# Substitutions in a nanobody designed against a Helicobacter dihydroneopterin aldolase/epimerase

The target was a Helicobacter protein containing a dihydroneopterin aldolase/epimerase domain, and the sequence used may represent only that domain. The binding site was a helical surface with its neighboring loops and strands.

Target sequence: MPQSYEIVLENLSTQVIIGTLPSERERAQRVRIEAYICYERDGEAFLDYAQVRESIITHLQQARYYLLEEACDGVVAMLCARFPLITKLTLTLKKPDIFQDCCVGIRKSYP

The binder was a 112-residue nanobody (VHH). Numbering is sequential along each chain and does not follow an antibody scheme.

Starting design: EVQLVESGGGLVQAGGSLRLSCVASGITISNKILAWYRQPPGNERDWVATIYKGYTTYADSVKGRFTVSRDNAKNTLYLQMNSLEPEDTATYYCWDVLRRIWGQGTLVTVSS

Predicted starting complex, target first:
């Protein structure tokens, strides 16, 4: 019988170009990433969390999104297309450095 | 019923170009998450490229040489392959992510 598992990816950080302000287009800022990724395993198939982690970082660094909503949409699309075992995921992208008193971000669930 | 049918494969010399097509039926491809995969002889399927709305992503091995696109009017996904190398020899598949539907595949052979 297939078994369901979830990759838990927390406190991942990387520097990316993201945002609409002129300073944001010129200078990378820290983005914090959380992902909870459900997959089903039947037999020896598995979802490699190292590849998932690297795929997220590379995609965000290359895409240079304007909006966090667009970045969430794009990362979700890339992950679901690259890793067919994924059945469900929740992705949170945060800009931790724009406010002194909170960390804000956007969360997307798939489907 | 939903089907994806790839075409455009064939024999090409190294350095050459090919454009693959994936025609969808039973589904409109606009705004869908679609991908190209390839399976080299004797190996597992490898991800090649993804398109979602205006966002595209490529495997490192094909970046700069391959371009994925779609034509909503023709309900067709394309893969433009340039500067082909023998390592690109594989059966190429298109993949509808949400419906988990594969096409039948089209063979690309790149000779030295």
């Amino acid at each position: 019988m297939p078994q369901s598992y979830e990759i838990v990816l927390e406190n991942l950080s990387t520097q990316v170009i993201i945002g609409t302000l002129p300073s944001e287009r010129e200078r990378a800022q820290r983005v914090r990433i959380e992902a909870y990724i459900c997959y089903e395993r039947d037999g020896e198939a598995f979802l490699d969390y190292a590849q998932v982690r690297e795929s997220i970082i590379t995609h965000l660094q290359q895409a240079r999104y304007y909006l966090l909503e667009e970045a969430c949409d794009g990362v979700v699309a890339m992950l679901c297309a690259r890793f067919p075992l994924i059945t469900k995921l929740t992705l949170t992208l945060k800009k931790p450095d724009i406010f002194q008193d909170c960390c804000v971000g956007i969360r997307k669930s798939y489907p | 019923e939903v089907q994806l049918v790839e075409s455009g494969g064939g024999l090409v010399q190294a350095g050459g170009s090919l454009r693959l097509s994936c025609v969808a039926s039973g589904i409109t491809i606009s705004n869908k998450i679609l991908a190209w995969y390839r399976q080299p002889p004797g190996n597992e399927r490898d991800w090649v490229a993804t398109i979602y709305k205006g966002y595209t992503t490529y495997a490192d091995s094909v970046k700069g040489r391959f371009t994925v696109s779609r034509d909503n009017a023709k309900n067709t996904l394309y893969l433009q392959m340039n500067s082909l190398e023998p390592e690109d020899t594989a059966t190429y598949y298109c993949w509808d992510v949400l419906r988990r539907i594969w096409g039948q595949g089209t063979l690309v052979t790149v000779s030295s």

All structures and effects on binding described here were computed, and none was measured in the laboratory.

In the starting model, the binder's CDR1 and CDR2 loops lay against the target helix bearing Glu70, Asp73, Ala77 and Ala81, while CDR3 reached Cys80, Pro84, Ile86 and Tyr110. From the binder framework, Tyr37 hydrogen-bonded to the backbone of target Ala81, Trp47 lay against Arg82, and Lys63 hydrogen-bonded to Gln62. Each variant was compared with the parent sequence, meaning the best design up to that point.

## 1. Tyr52→Arg

Binder Tyr52, in CDR2, rested against target Asp73 and Ala77. The variant with arginine here ranked lower, and the starting design remained the parent sequence. No reliable binding pose was obtained. Arginine could in principle pair with an aspartate, but its flexible, charged chain was probably a poor replacement for tyrosine's flat ring and hydroxyl.

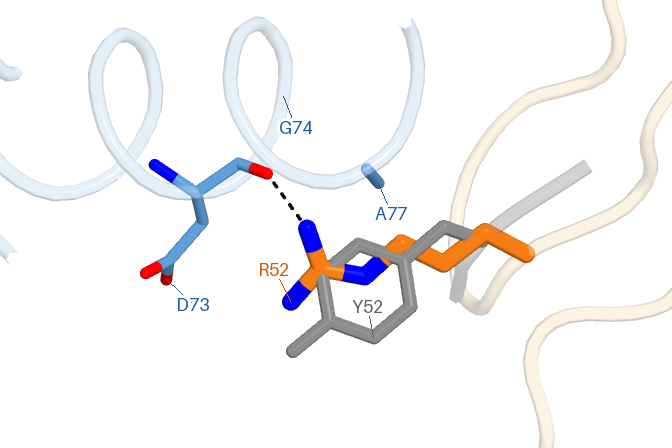
Tyr52→Arg near Asp73, Gly74 and Ala77, with the old side chain in gray, the new one in orange and target residues in blue. Each close-up shows one of several predicted models, with close polar atoms joined by dashes; the text follows the consensus of the predictions, so the two can differ.

## 2. Tyr55→Ser

Also in CDR2, binder Tyr55 contacted target Tyr65 and Glu70. Serine was predicted to strengthen binding greatly, and this variant became the parent sequence. Ser55 formed a hydrogen bond to Tyr65. A short polar side chain may have let the loop settle against the helix where a bulky ring had crowded it.

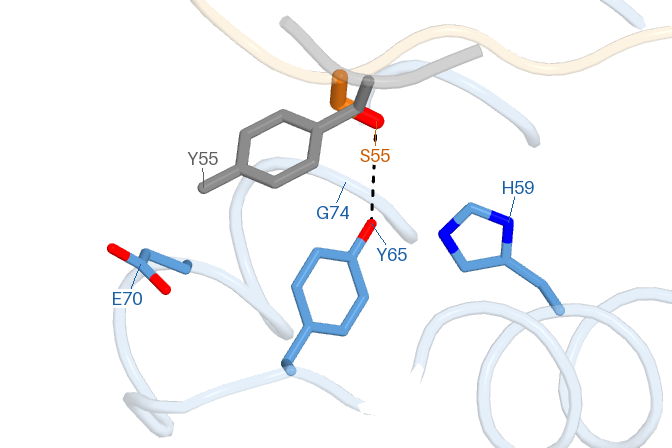
Tyr55→Ser with target His59, Tyr65, Glu70 and Gly74.

## 3. Arg100→Asn

Binder Arg100, in CDR3, hydrogen-bonded to the backbone of target Pro84 and Ile86. With asparagine, predicted affinity fell sharply and the substitution was discarded. The binder could no longer be placed with confidence. Arginine presents several hydrogen-bond donors at the end of a long chain, which suits exposed backbone carbonyls, and asparagine was probably too short to reach them.

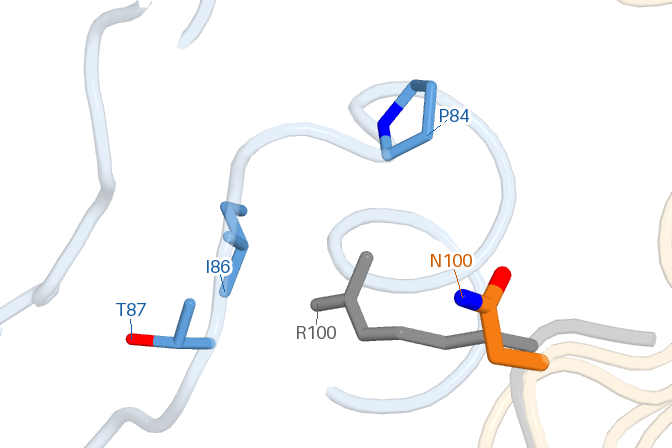
Arg100→Asn laid onto the parent pose, beside target Pro84, Ile86 and Thr87.

## 4. Leu98→Val

In the parent sequence, CDR3 residue Leu98 lay against target Tyr110 and Pro111. Shortening it to valine was computed to be unfavorable, so leucine was retained.

Val98 kept both contacts and added target Thr87. Elsewhere, binder Ile33 gained contact with Cys80, and binder Tyr52 touched and hydrogen-bonded to Lys108. However, binder Thr57 parted from Met78, and binder Val97 from Ala81. The altered shape at position 98 may have shifted the binder, exchanging useful contacts on the helix for less useful ones.

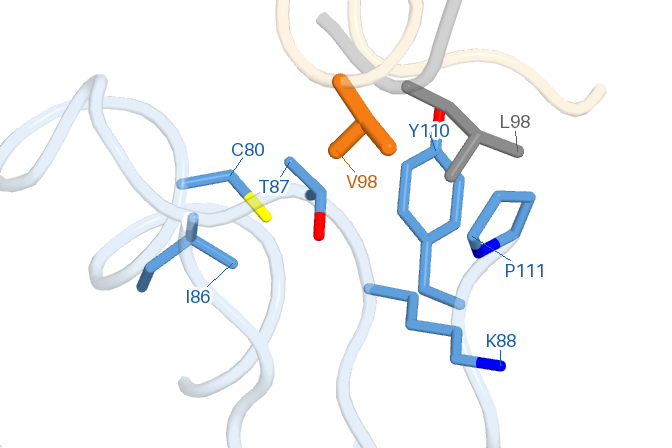
Leu98→Val near target Thr87, Tyr110 and Pro111, with the parent binder laid onto the variant's pose.

## 5. Tyr52→Ser

Binder Tyr52, which covered target Asp73 and Ala77, was replaced with serine. This variant came out far behind in the prediction and was dropped. Its pose was uncertain. Serine keeps a hydroxyl but holds it close to the backbone, and losing the ring probably left this part of the helix uncovered.

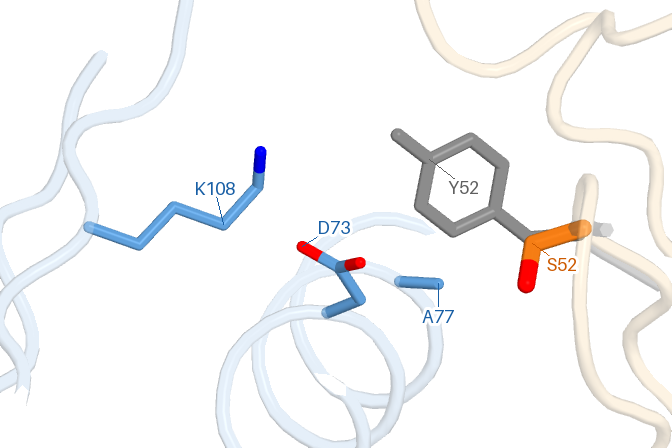
Tyr52→Ser with target Asp73, Ala77 and Lys108.

## 6. Ser55→Phe

Phenylalanine was substituted for binder Ser55, the hydrogen-bonding partner of target Tyr65. The change was predicted to weaken binding substantially, and serine stayed. No dependable pose emerged. Phenylalanine has no side-chain hydroxyl and restores most of the original tyrosine's bulk. Both aromatic residues fared worse than serine, suggesting that this position suited a small polar group.

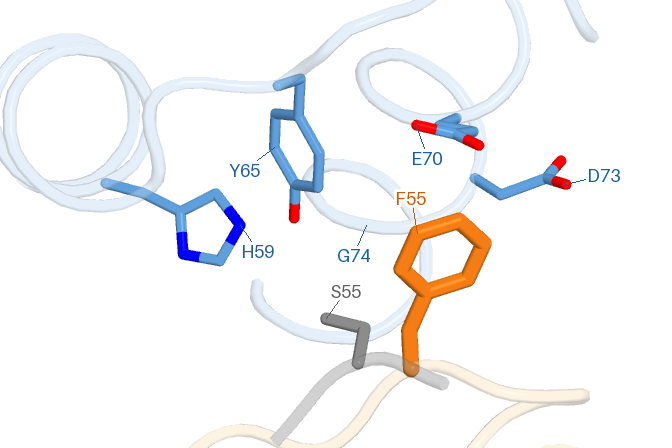
Ser55→Phe among target His59, Tyr65, Glu70, Asp73 and Gly74.

## 7. Val97→Leu

Binder Val97, in CDR3, sat against target Cys80 and Ala81. The leucine variant ranked much lower and was not carried forward. The model did not settle on a convincing complex. Both residues are hydrophobic, so shape was the likely cause: leucine extends farther and may not have fitted where CDR3 closely approached the helix.

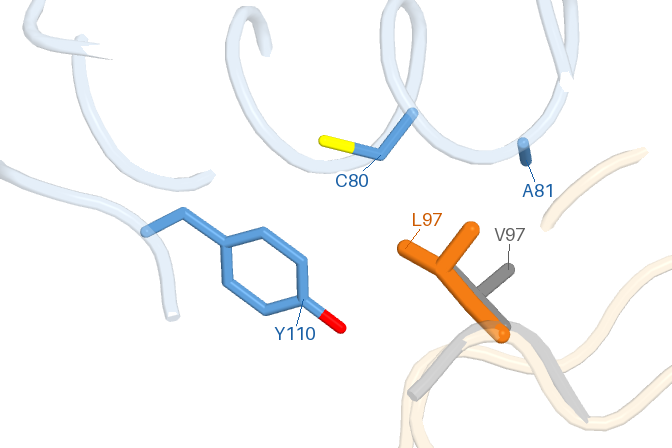
Val97→Leu laid onto the parent pose, near target Cys80, Ala81 and Tyr110.

## 8. Tyr52→Arg with Ser55 present

Arginine was introduced at binder position 52 again, now in the parent sequence carrying Ser55, where Tyr52 still contacted target Asp73 and Ala77. Predicted affinity fell steeply, and tyrosine was kept. As before, the pose was unreliable. The smaller residue at position 55 evidently did not make a positive charge an adequate substitute for tyrosine.

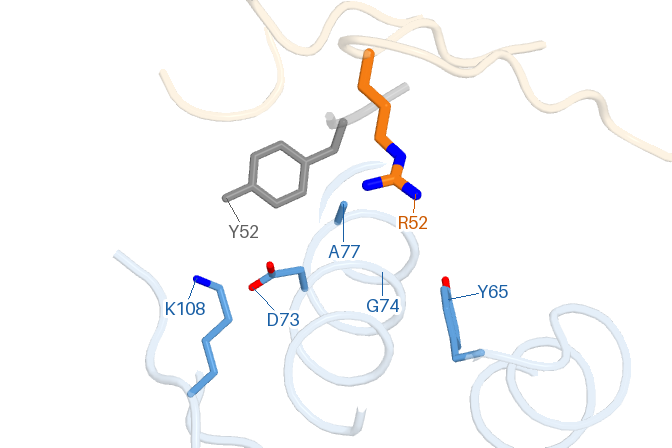
Tyr52→Arg in the Ser55 background, with target Tyr65, Asp73, Ala77 and Lys108.

## 9. Lys53→Tyr

Binder Lys53, in CDR2, formed a salt bridge with target Asp73 in the parent sequence. Its replacement by tyrosine was computed to be strongly unfavorable and was rejected. No well-defined binding mode was found. A neutral ring cannot reproduce the charge pairing, which probably helped hold CDR2 on the acidic part of the helix.

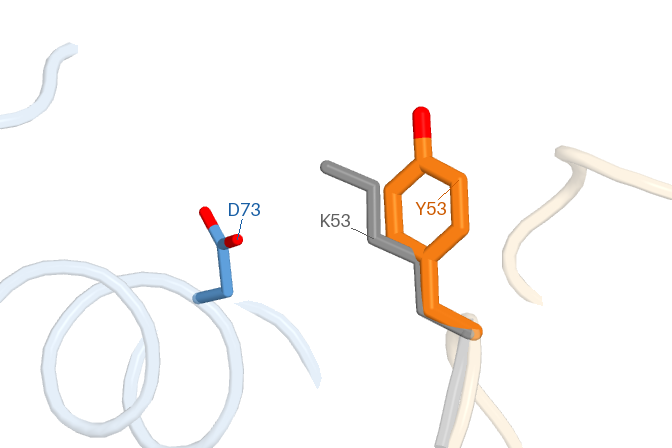
Lys53→Tyr laid onto the parent pose, beside target Asp73.

## 10. Tyr52→Asn

Asparagine took the place of binder Tyr52 and its contacts with target Asp73 and Ala77. The variant ranked far lower, leaving the parent sequence unchanged. Its placement on the target was uncertain. An amide can form hydrogen bonds, but it probably lacked the reach and surface area of tyrosine.

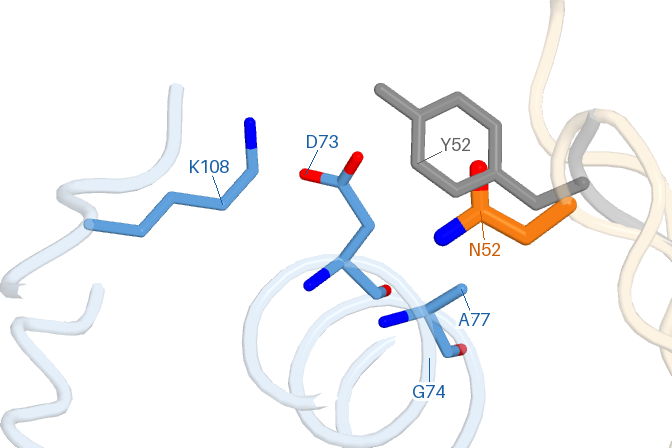
Tyr52→Asn laid onto the parent pose, near target Asp73, Gly74, Ala77 and Lys108.

## 11. Thr50→Glu

Binder Thr50, in CDR2, lay against target Ala77 and Ala81. Glutamate was predicted to weaken binding markedly and was not adopted. No credible pose resulted. These alanines form a low, nonpolar patch on one face of the helix, where a longer, charged side chain would probably be both cramped and deprived of water.

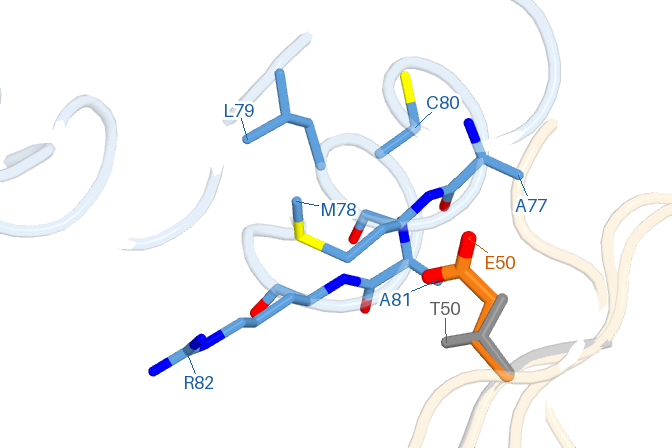
Thr50→Glu laid onto the parent pose, with target Ala77, Met78, Ala81 and Arg82.

## 12. Arg100→Thr

Threonine replaced binder Arg100, which donated hydrogen bonds to the backbone of target Pro84 and Ile86. This variant came out well behind in the prediction, so arginine remained. The complex could not be modelled with confidence. Like asparagine, threonine is polar but short and neutral, suggesting that this loop called for arginine's reach, its charge or both.

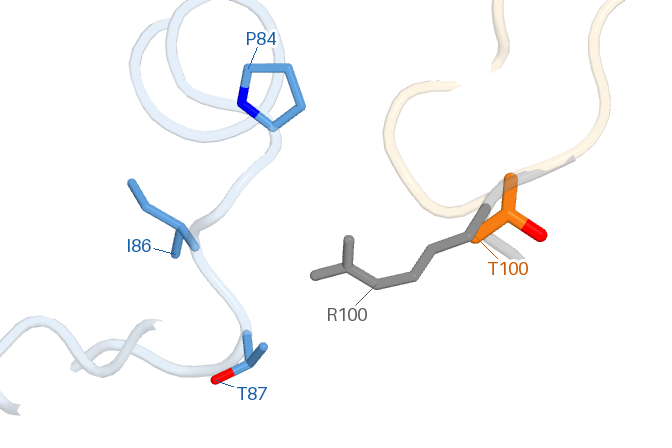
Arg100→Thr beside target Pro84, Ile86 and Thr87.

## 13. Tyr52→Phe

This substitution removed only the hydroxyl from binder Tyr52, keeping the ring that lay on target Asp73 and Ala77. Predicted affinity fell by a large margin, and the variant was set aside. Its pose was also unreliable.

The ring alone therefore seemed insufficient. The hydroxyl may have suited the charged surroundings, and Tyr52 had hydrogen-bonded to target Lys108 in the Leu98→Val model. That bond was not seen in the parent sequence, however, so the contacts did not fully explain the loss.

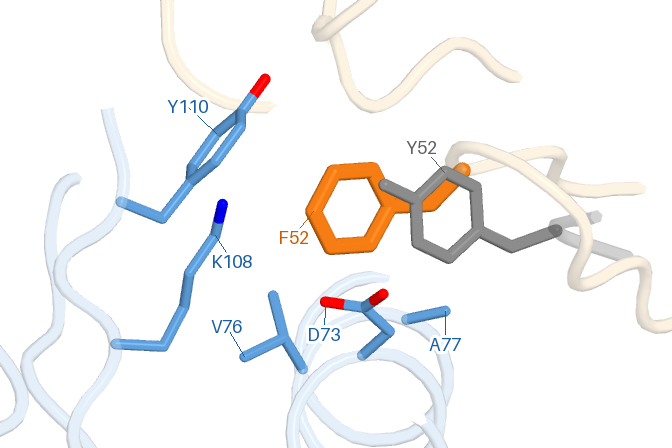
Tyr52→Phe with target Asp73, Val76, Ala77, Lys108 and Tyr110.

## 14. Leu98→Phe

Binder Leu98, in contact with target Tyr110 and Pro111, was enlarged to phenylalanine. The substitution was computed to be highly unfavorable, and leucine was kept.

Phe98 retained both contacts and reached target Thr87. Binder Ile33 gained contacts with Val76 and Cys80 and a backbone hydrogen bond to Tyr110. Meanwhile, binder Ser55 and Lys63 lost their hydrogen bonds to Tyr65 and Gln62, respectively, and binder Thr57 left Met78. As with valine, a different shape here appeared to shift the binder, and the new contacts did not compensate for those lost.

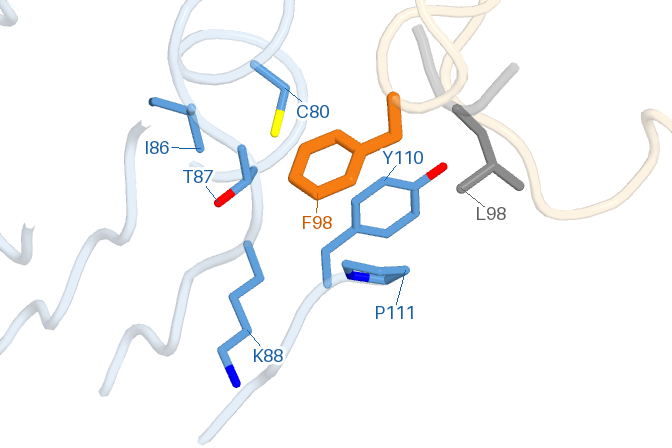
Leu98→Phe near target Cys80, Thr87, Tyr110 and Pro111.

## 15. Gly54→Arg

Binder Gly54, in CDR2, had no consistent contact with the target. With arginine, predicted affinity rose, and the variant became the parent sequence, now carrying Arg54 and Ser55.

Arg54 formed a salt bridge with target Glu70, and binder Lys53 gained close contact with Asp73. The gain probably came from matching another acidic residue on the helix without giving up an existing side-chain interaction.

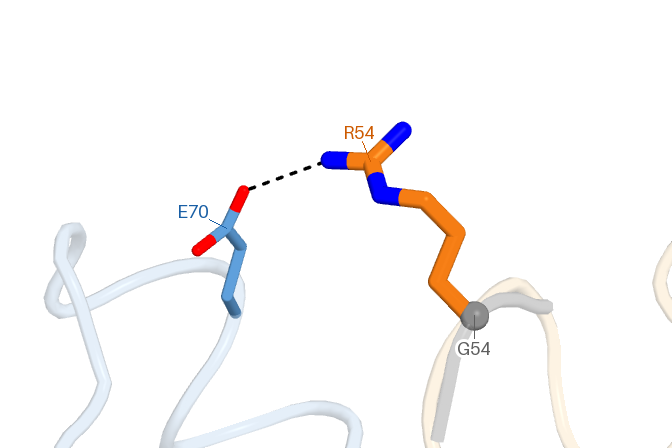
Gly54→Arg beside target Glu70.

## 16. Thr57→Ser

Binder Thr57, in CDR2, touched target Met78 in the parent sequence. Serine, which lacks threonine's methyl group, came out far ahead in the prediction and was carried forward. Ser57 still touched Met78, so the contacts did not explain the improvement. Removing the methyl may have eased a tight fit or relaxed the local backbone.

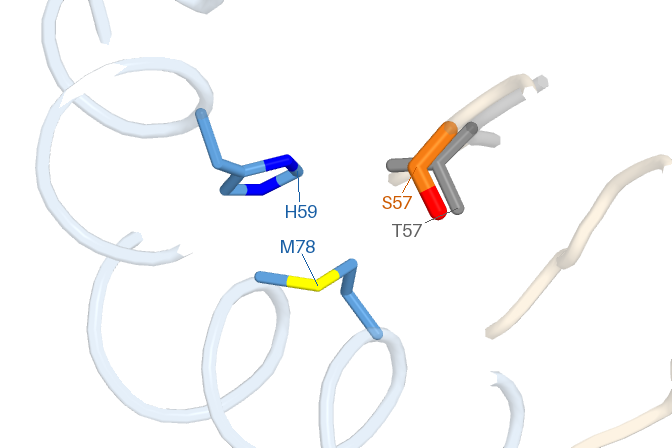
Thr57→Ser with target His59 and Met78.

## Final design

The best design combined Gly54→Arg, Tyr55→Ser and Thr57→Ser, all in CDR2. It ranked far higher than the starting design, and its interface was predicted with confidence.

Final sequence: EVQLVESGGGLVQAGGSLRLSCVASGITISNKILAWYRQPPGNERDWVATIYKRSTSYADSVKGRFTVSRDNAKNTLYLQMNSLEPEDTATYYCWDVLRRIWGQGTLVTVSS

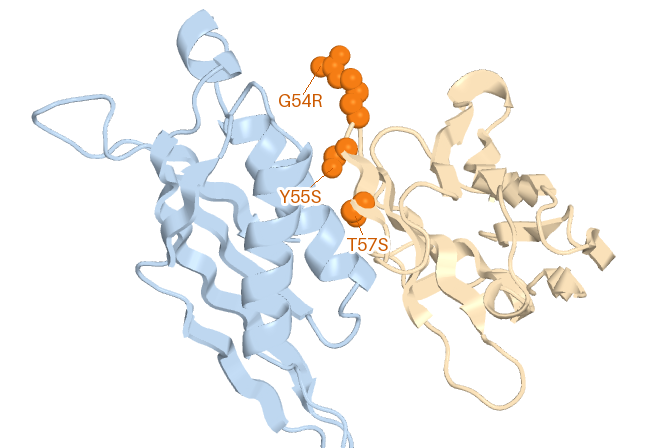
The final complex, with the target in pale blue, the binder in pale orange and the side chains that differ from the start as orange spheres.

## What the predictions favor on this target

The predictions favored positive charge opposite the acidic part of the target helix, with binder Lys53 paired to Asp73 and Arg54 to Glu70. This preference depended on position. At binder position 52, over Asp73 and Ala77, tyrosine outranked arginine, serine, asparagine and even phenylalanine. Small polar residues were preferred nearby, with Ser55 hydrogen-bonding to target Tyr65 and Ser57 lying against Met78.

The nonpolar patch of target Ala77, Cys80 and Ala81 suited compact, uncharged side chains, namely binder Thr50 and Val97. Binder Leu98 suited target Tyr110 and Pro111 better than either a smaller or a larger hydrophobic residue, and the target backbone at Pro84 and Ile86 favored the long donor Arg100. Binder Ile33, Tyr37, Trp47, Lys63 and Trp95 also contributed contacts, but they were never varied, so their preferences remain unknown.

The predictions argued against a ring at binder position 55, glutamate at 50, added bulk at 97, loss of the charge at 53 and short neutral residues at 100. They also disfavored changes at 98 that gained contacts toward the target's strands at the expense of those on its helical surface.